Reading an antibody interface on Spo0A, swap by swap

A methionine sits in the middle of a helix on our target, a bacterial protein containing the C-terminal domain of sporulation initiation factor Spo0A. Around it, oily and charged side chains and a neighboring loop form the site for an antibody Fv. Every structure and outcome here comes from computation, not measurement, and real binding may differ.

Target: MSERTAKDAIKKIAKREGKSESEIRQEMEKAIMIGFLNKGTRNMWDNLFGVGKLPSPEEFITVLSMNVGKKKKWDKKAYF

Starting design: VH: QVQLQESGPGLVKPSETLSLTCTVSGFSIGVHAWHWVRQAPGKGLEWLGVINLEEISGYNTPFTSRLTISVDTSKNQFSLKLSSVTAADTAVYYCARFSSFALDHWGQGTLVTVSS VL: EIVLTQSPDFQSVTPKEKVTITCRASQSVSSSLHWYQQKPDQSPKLLIKHASELVSGIPSRFSGSGSGTDFTLTINSLEAEDAATYYCQQNKVLPWTFGQGTKLEIK

Here is the predicted structure of the unmutated complex.
């Protein structure tokens, strides 16, 4: 998923949820900070996003969409 | 409007524990990540650590053994404890809100002096 | 650790002039670079987030540009109240770091 496509996905989520794009980005930011600081997922986060790197909401969606088709057990609600 | 206010003793003796509290008003503490940053007199800004909404903390490397950040949601407060302080820990201490991956609200700062 | 090097360390400036401050990162931080203003005896204030996004309520004379390793803060027509120290800050890679600061004074 390109950055442009990730931004479009954020817009669609915002419209569906009746929220602003800013609110959706804030919710994603909260989920990202939970996963980023969790020691139990450190290796997975480092493999997906780079060692010690904090992904943007767009990078997060892009990487998650690329890995859904690989039968990984990703649940976006668990990250949000 | 969101406001942050640091509080705690302004003078701490060497080898003791520096303890500060940040009181948040105008917003619930349980929906953001919160940071501590300090600034030694005449020096630049130094990031100390963060605590997120699930109370998981992360610390800058030099502080991992001495720093504890905690939250009290019932009081809408988060706190800093820095143990075994020396004169090098003399600084203005700021609390700050993390939103949109930036520090968008800062407290006014409190000077803590470490002196015998 | 990513080192942010600002230039210049200090500049004495005349009102109405254009001021440019640079921040160079020791490795790429993408657009995860933010600018803060700190006036004497005050706390830092967020000016620009994500390299170029002006924060609501900040005067339009402030702008930011750059990506990767090279970033610029511009004040297009300096006002007297802009005398302050300016810091860049990255949060792409732990630990999060600040530049050493650029102090602007009025001539």
């Amino acid at each position: 998923m390109s950055e442009r496509t990730a931004k479009d996905a954020i817009k669609k989520i915002a419209k569906r949820e009746g929220k602003s794009e800013s609110e959706i980005r804030q919710e994603m930011e909260k989920a990202i900070m939970i996963g980023f600081l969790n020691k139990g997922t450190r290796n997975m986060w480092d493999n997906l996003f780079g060692v010690g790197k904090l992904p943007s909401p767009e990078e997060f969606i892009t990487v998650l969409s690329m890995n859904v088709g690989k039968k990984k057990k990703w649940d976006k609600k668990a990250y949000f | 409007q969101v406001q942050l206010q640091e509080s705690g003793p302004g003078l701490v003796k060497p080898s003791e524990t520096l303890s500060l509290t940040c009181t948040v008003s105008g917003f619930s503490i349980g929906v953001h990540a919160w940071h501590w940053v300090r600034q030694a007199p005449g020096k630049g800004l130094e990031w100390l650590g963060v605590i997120n909404l699930e109370e998981i903390s992360g610390y800058n490397t030099p502080f991992t053994s001495r720093l504890t950040i905690s939250v009290d949601t019932s009081k809408n407060q988060f706190s800093l404890k820095l143990s075994s302080v020396t004169a090098a820990d003399t600084a203005v201490y700021y609390c700050a809100r993390f939103s949109s991956f930036a520090l968008d609200h800062w407290g006014q700062g409190t000077l803590v002096t470490v002196s015998s | 650790e990513i080192v942010l090097t600002q230039s210049p360390d200090f500049q004495s400036v005349t009102p109405k002039e254009k001021v440019t401050i640079t921040c160079r990162a020791s490795q790429s931080v993408s657009s995860s670079l933010h600018w803060y203003q700190q006036k004497p005896d005050q706390s830092p204030k967020l000016l620009i987030k994500h390299a170029s996004e002006l924060v609501s309520g900040i005067p339009s004379r402030f702008s930011g540009s750059g990506s990767g390793t090279d970033f610029t803060l511009t004040i297009n027509s300096l006002e007297a109240e802009d005398a302050a120290t300016y810091y860049c800050q990255q949060n792409k890679v732990l630990p999060w770091t600040f530049g050493q600061g650029t102090k602007l004074e009025i001539k």

Numbering runs sequentially along each chain. Antibody residues are marked heavy or light, and unmarked ones, such as that methionine, M33, belong to the target. Each mutant is made from the working design, the best so far, and compared with it. Swaps carry forward only when predicted binding is stronger.

Q: Light N91 grazes L54, while light K92 hydrogen-bonds to the L54 backbone and forms a salt bridge with E59. What does light N91H + light K92R do?

A: Predicted binding is weaker. The mutant has no reliable modelled position on the target, and neither swap can be blamed alone.

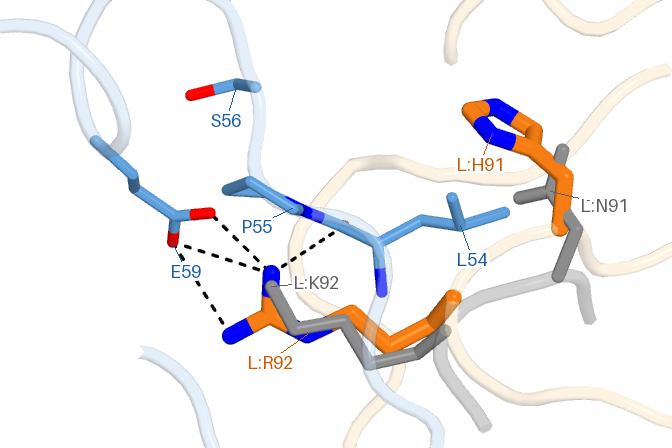
Light N91H + light K92R near L54 and E59, with old side chains gray, new ones orange and target residues blue. The close-ups each come from a single predicted structure, whose polar contacts are dashed; the discussion ignores those that don't recur across predictions.

Q: Heavy L53 rests against K30, and heavy S99 brushes Q26 and E29. How does heavy L53D + heavy S99K fare?

A: Predicted binding is about the same. Heavy D53 makes no lasting contact, heavy K99 only skims Q26, and heavy E54 leaves I34. Placing opposite charges near each other does not guarantee a salt bridge.

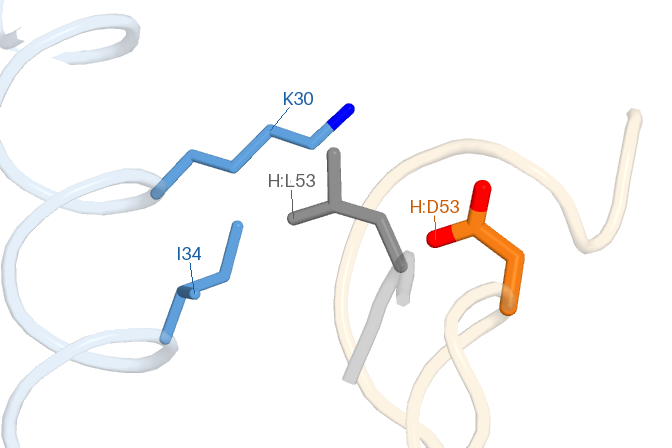
Heavy L53D beside K30 and I34.

Q: Light V93 just reaches V51, G52 and K53. What about light V93L?

A: There is little change in predicted binding. The longer leucine lies against G52 and K53, but this contact apparently adds little.

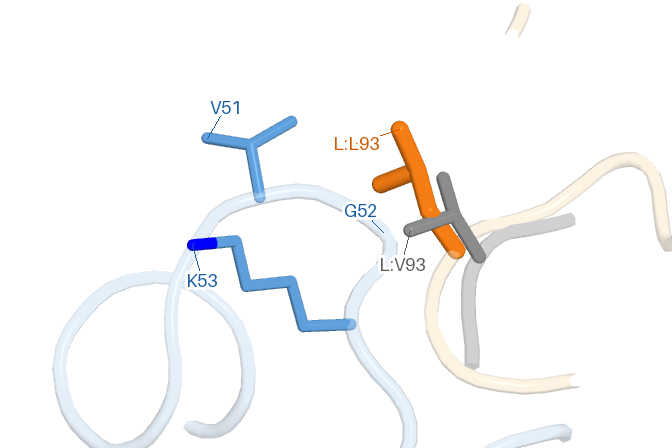
Light V93L beside V51, G52 and K53.

Q: Light K92 links to the L54 backbone and E59. What follows from light K92M?

A: Binding is predicted to be weaker, with no dependable placement. Methionine has neither a charge nor a side-chain hydrogen-bond donor, so it probably gives up the links made by lysine's tip.

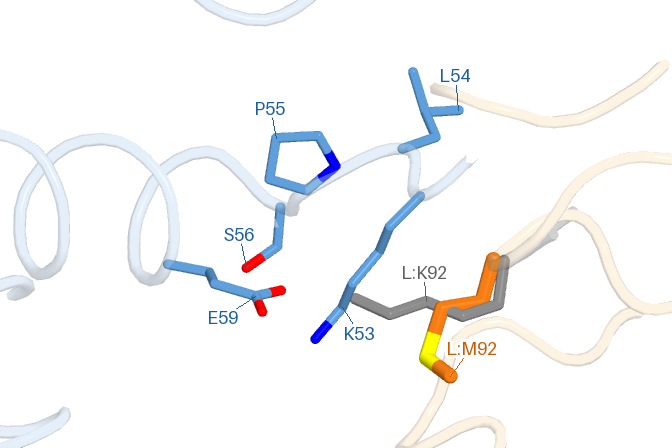
Light K92M near L54 and E59.

Q: Heavy H32 has no consistent contact, and heavy S99 brushes Q26 and E29. What does heavy H32Y + heavy S99H bring?

A: Predicted binding is stronger, and both swaps are kept. Heavy Y32 still lacks a steady partner and heavy H99 only brushes the same residues, so the contacts do not explain the gain.

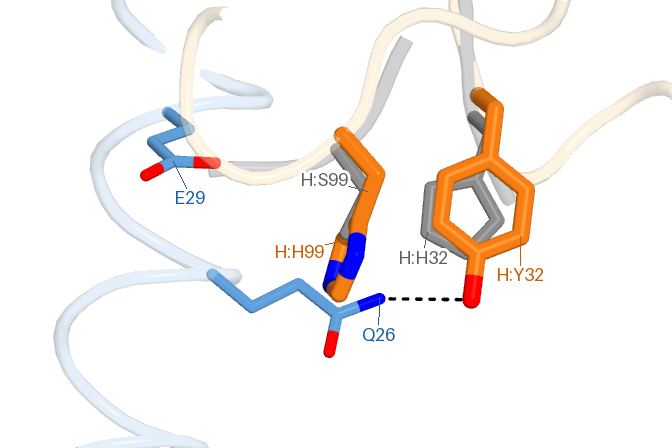
Heavy H32Y + heavy S99H with Q26 and E29.

Q: Heavy L53 now touches K30 and I34, while heavy F101 nestles against E29, I32, L54 and P57. How does heavy L53I + heavy F101R do?

A: Predicted binding is far weaker, and the complex cannot be modelled with confidence. Forcing a charge into a largely oily patch is a plausible cause, though heavy L53I may contribute.

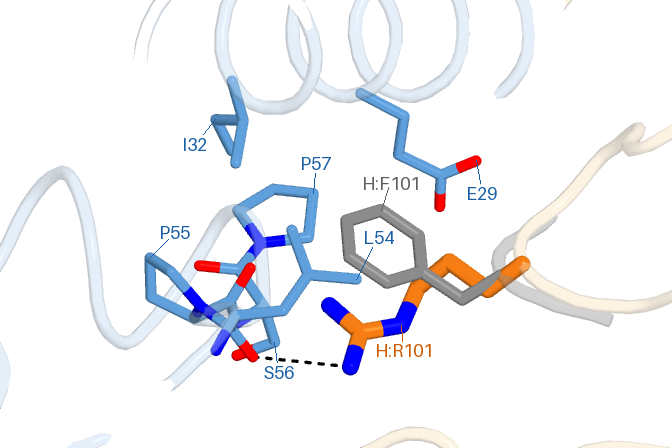
Heavy F101R among E29, I32, L54 and P57.

Q: Heavy E54 leans on I34. What happens with heavy E54F?

A: The result is much weaker predicted binding. No trustworthy arrangement emerges to explain it. The ring may be too bulky, or the lost charge may matter.

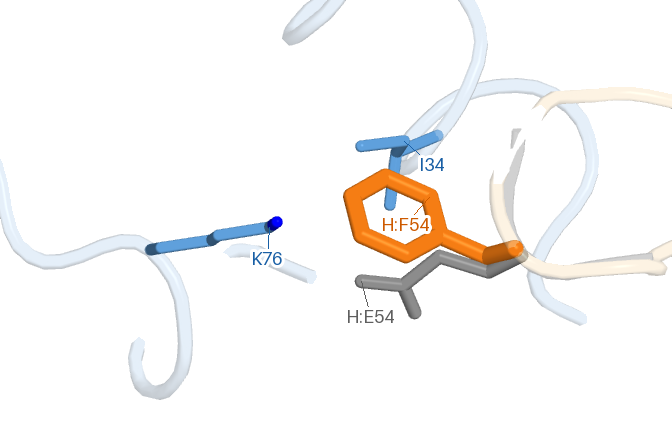
Heavy E54F, laid onto the earlier design's pose, with I34 and K76.

Q: Light K92 still holds the L54 backbone and E59. What does light K92M do in the current working design?

A: Again predicted binding is weaker and the placement uncertain, consistent with a need for a positive, hydrogen-bonding side chain.

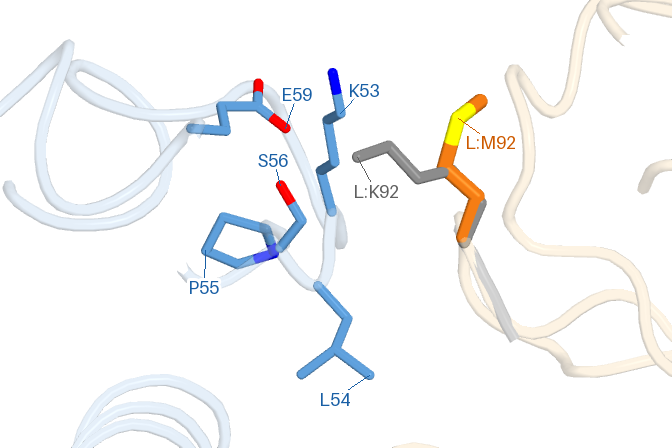
Light K92M with K53, L54 and E59.

Q: Heavy I56 lies against L37 and N38. What about heavy I56N?

A: Stronger binding is predicted, so the swap stays. Asparagine touches the same residues, while heavy F101 gains contact with M33 and heavy S100 loses its backbone hydrogen bond to E29. The contacts offer no clear reason for the improvement.

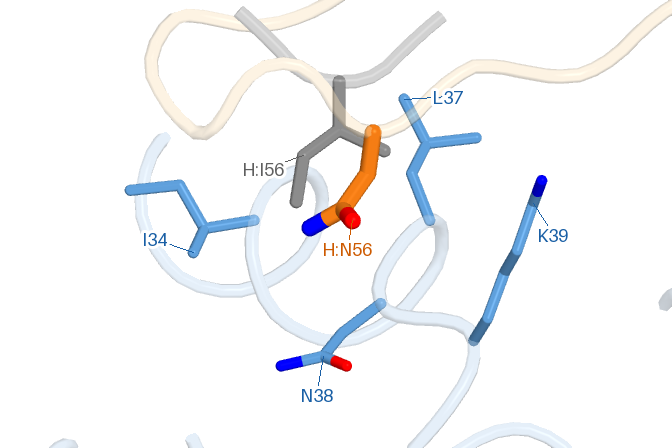
Heavy I56N beside L37 and N38.

Q: Heavy F101 now contacts E29, I32, M33 and L54. How does heavy F101N fare?

A: It gives weaker predicted binding. Of those partners, asparagine keeps only E29, although heavy S100 gains a hydrogen bond to Q26. A small polar group probably cannot cover the oily patch as the ring does.

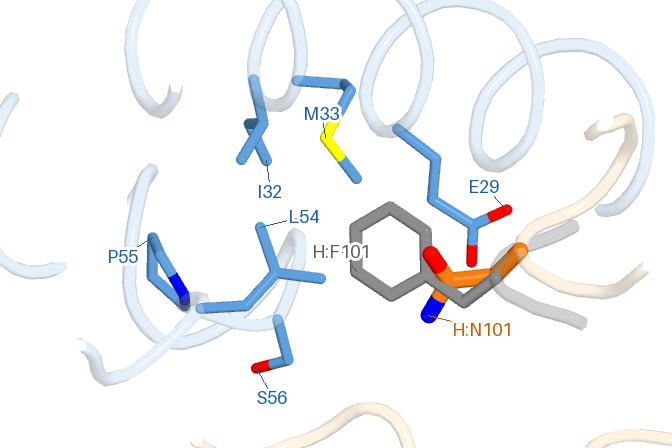
Heavy F101N among E29, I32, M33 and L54.

Q: Heavy N56 touches L37 and N38. What comes of heavy N56Y?

A: Predicted binding holds level. Tyrosine reaches I34 as well, but covering more surface here seems to bring no net benefit.

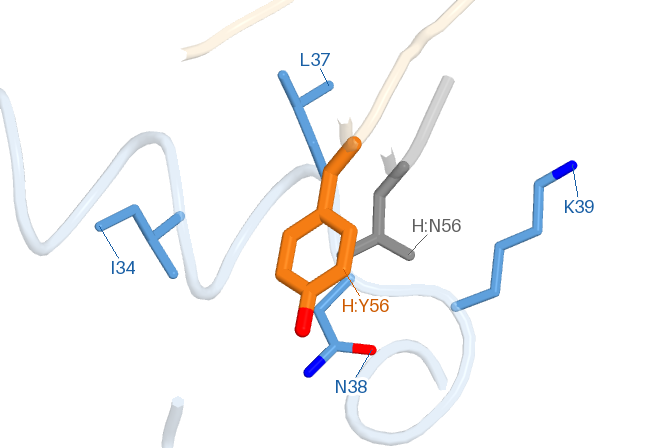
Heavy N56Y beside I34, L37 and N38.

Q: Heavy A33 grazes M33 of the target. What does heavy A33S do?

A: Predicted binding is stronger, and serine joins the working design. It too only grazes M33, but heavy F98 now meets E29, and the backbones of heavy S100 and heavy F101 hydrogen-bond to that glutamate, while heavy F101 leaves M33. The benefit may be indirect, through the seating of CDR-H3.

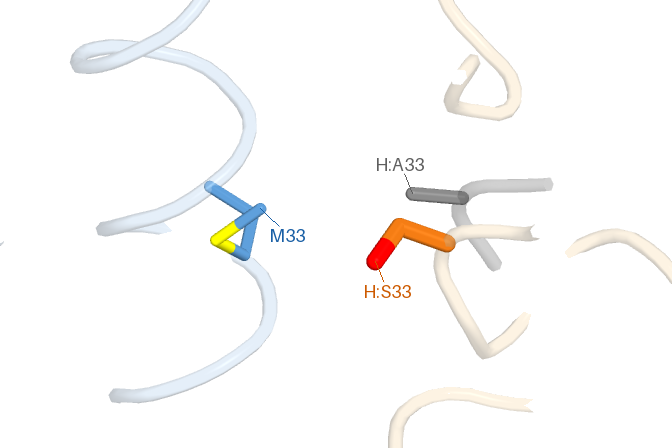
Heavy A33S beside M33.

Q: The heavy S100 backbone bonds to E29, and light K92 engages L54 and E59. What about heavy S100L + light K92R?

A: The pair makes predicted binding stronger and is carried forward. Heavy L100 lies against R25 and Q26, with backbone hydrogen bonds to Q26 and E29. Light R92 preserves lysine's links, though it sits near the like-charged K53. The leucine's added contacts may explain the gain, but neither swap is tested alone.

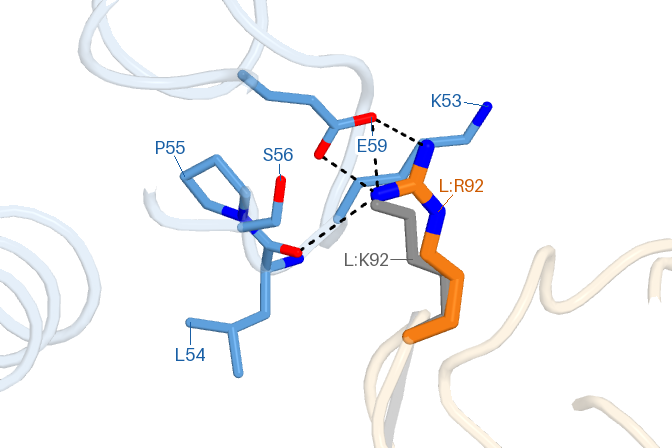
Light K92R near K53, L54 and E59.

Q: Heavy L100 touches R25 and Q26, and its backbone bonds to Q26 and E29. How does heavy L100I compare?

A: Predicted binding comes out weaker. Isoleucine loses R25 and the backbone bond to Q26. Heavy V31 and heavy Y32 also let go of Q26, though heavy H99 gains a hydrogen bond to it. Branching next to the backbone probably disturbs the fit.

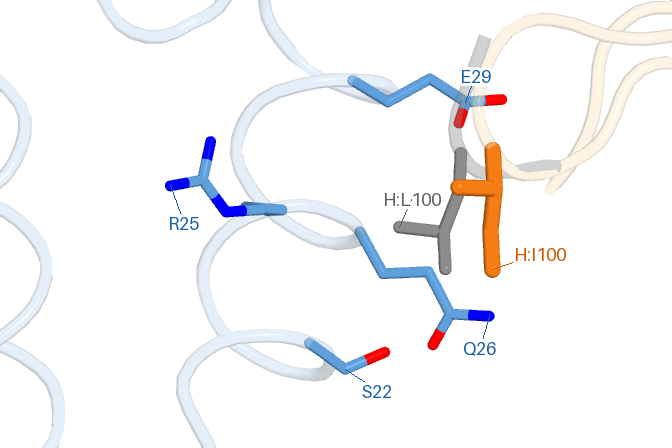
Heavy L100I beside R25, Q26 and E29.

Q: The heavy V31 backbone bonds to Q26, heavy N52 bonds to the M33 backbone, and heavy F98 presses on E29 and M33. What does heavy V31D + heavy N52A + heavy F98M do?

A: Binding is predicted to be stronger, and all three stay. Heavy D31 adds a salt bridge with K30, and heavy M98 keeps the ring's partners. Heavy A52, heavy S33 and light W96 settle against M33, while heavy E54 leaves I34. Both the charge pair and a closer fit around M33 could help, but their shares are unknown.

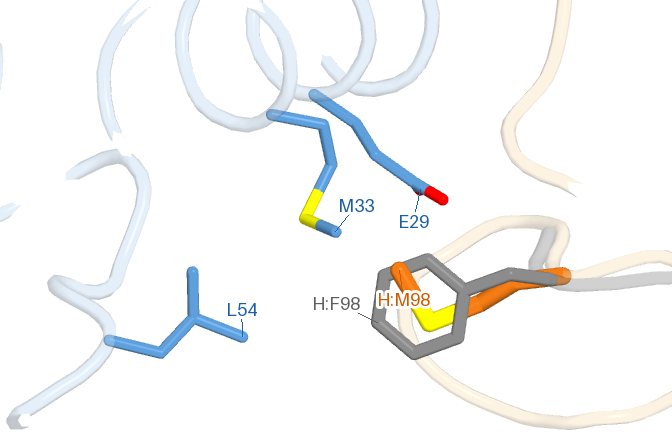
Heavy F98M with E29, M33 and L54.

Q: Heavy G30 hydrogen-bonds to K30 through its backbone. What happens with heavy G30W?

A: Predicted binding hardly moves. Tryptophan merely skims K30 and the bond disappears, suggesting that this bond is dispensable.

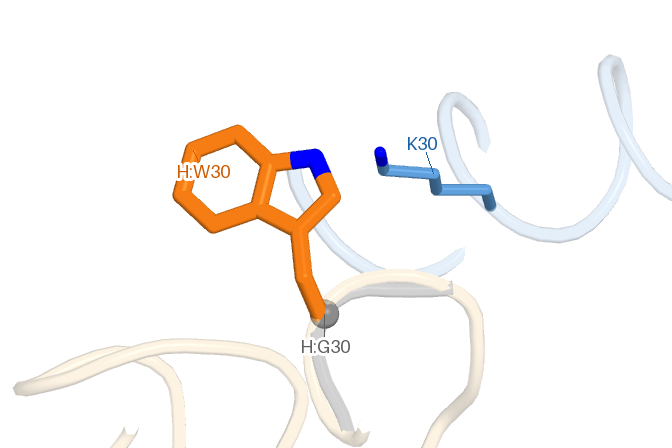
Heavy G30W beside K30.

Q: Heavy S33 sits against M33. What about heavy S33F?

A: Weaker binding is predicted. The ring touches K30, M33 and I34, and heavy H99 and heavy F101 gain contacts. However, heavy G30 and heavy D31 lose their links to K30, and heavy Y32 leaves Q26. The extra bulk probably displaces CDR-H1.

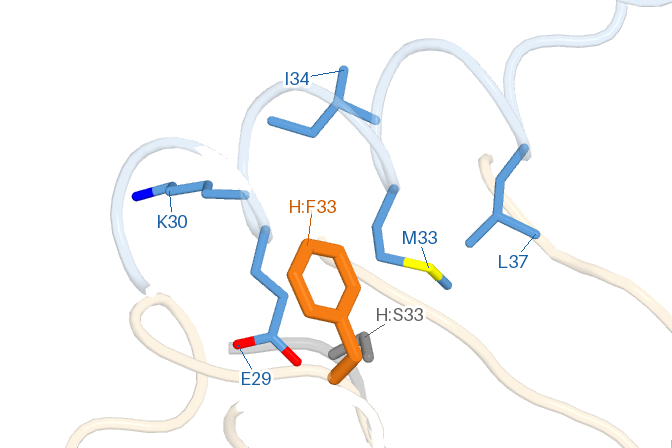
Heavy S33F among K30, M33 and I34.

Q: Heavy S57 brushes L37 and K39. Heavy F101 touches E29, L54 and P57, with a backbone bond to E29. How does heavy S57T + heavy F101Y fare?

A: Predicted binding is essentially unchanged. Threonine just reaches L37. Tyrosine keeps the ring's contacts, adds P55 and S56, and hydrogen-bonds to the P55 backbone. Heavy A52 gains contact with I34 as heavy N56 loses its bond to that residue's backbone, so gains and losses may cancel.

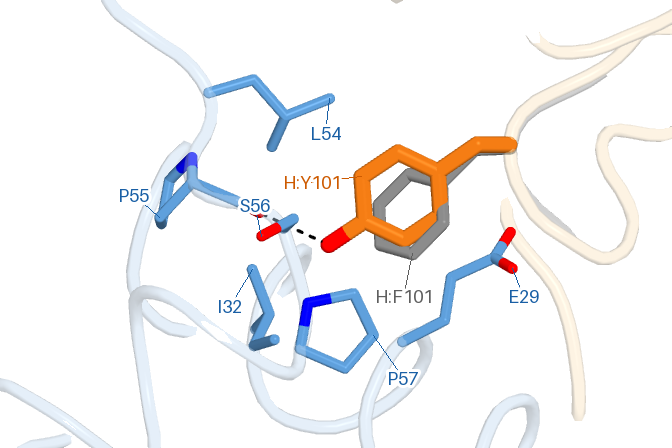
Heavy F101Y among E29, L54, P55 and P57.

The best design overall carries heavy V31D + H32Y + A33S + N52A + I56N + F98M + S99H + S100L, together with light K92R. Its predicted binding is far stronger than the starting design's, and its interface is modelled with confidence.

Final design: VH: QVQLQESGPGLVKPSETLSLTCTVSGFSIGDYSWHWVRQAPGKGLEWLGVIALEENSGYNTPFTSRLTISVDTSKNQFSLKLSSVTAADTAVYYCARMHLFALDHWGQGTLVTVSS VL: EIVLTQSPDFQSVTPKEKVTITCRASQSVSSSLHWYQQKPDQSPKLLIKHASELVSGIPSRFSGSGSGTDFTLTINSLEAEDAATYYCQQNRVLPWTFGQGTKLEIK

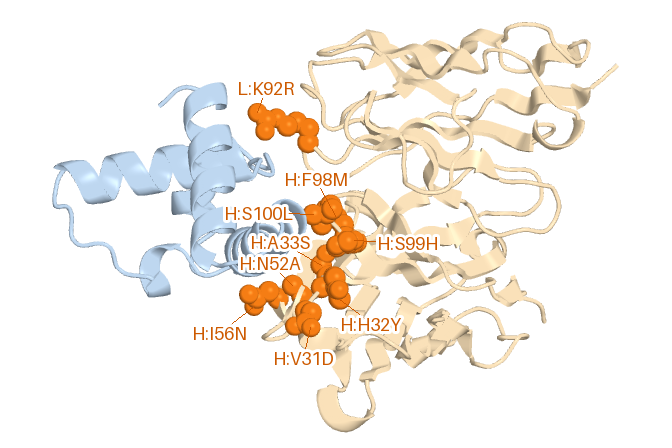
The whole final complex, with the target pale blue, the antibody pale orange and side chains that differ from the start as orange spheres.

Along the target helix, the predictions favor surrounding M33 with small residues at heavy 33 and 52, alongside heavy M98 and light W96. They favor an acid at heavy 31 facing K30, and leucine at heavy 100 against S22, R25 and Q26, with the CDR-H3 backbone bonding to Q26 and E29. Heavy Y32 and heavy H99 flank Q26. Most of these choices arrive in combination, so their individual worth is uncertain. Farther along, heavy L53 covers I34, and heavy V50 and heavy N56 meet L37, with asparagine or tyrosine preferred to isoleucine at heavy 56.

At the target loop, the predictions favor an aromatic ring at heavy 101 against L54 and P57, a positive hydrogen-bond donor at light 92 for E59 and the L54 backbone, and light L94 resting on F36 while its backbone pairs with G52. They argue against removing the charge at light 92, replacing the heavy 101 ring with a small polar or charged group, putting isoleucine at heavy 100, or placing phenylalanine at heavy 33 or 54.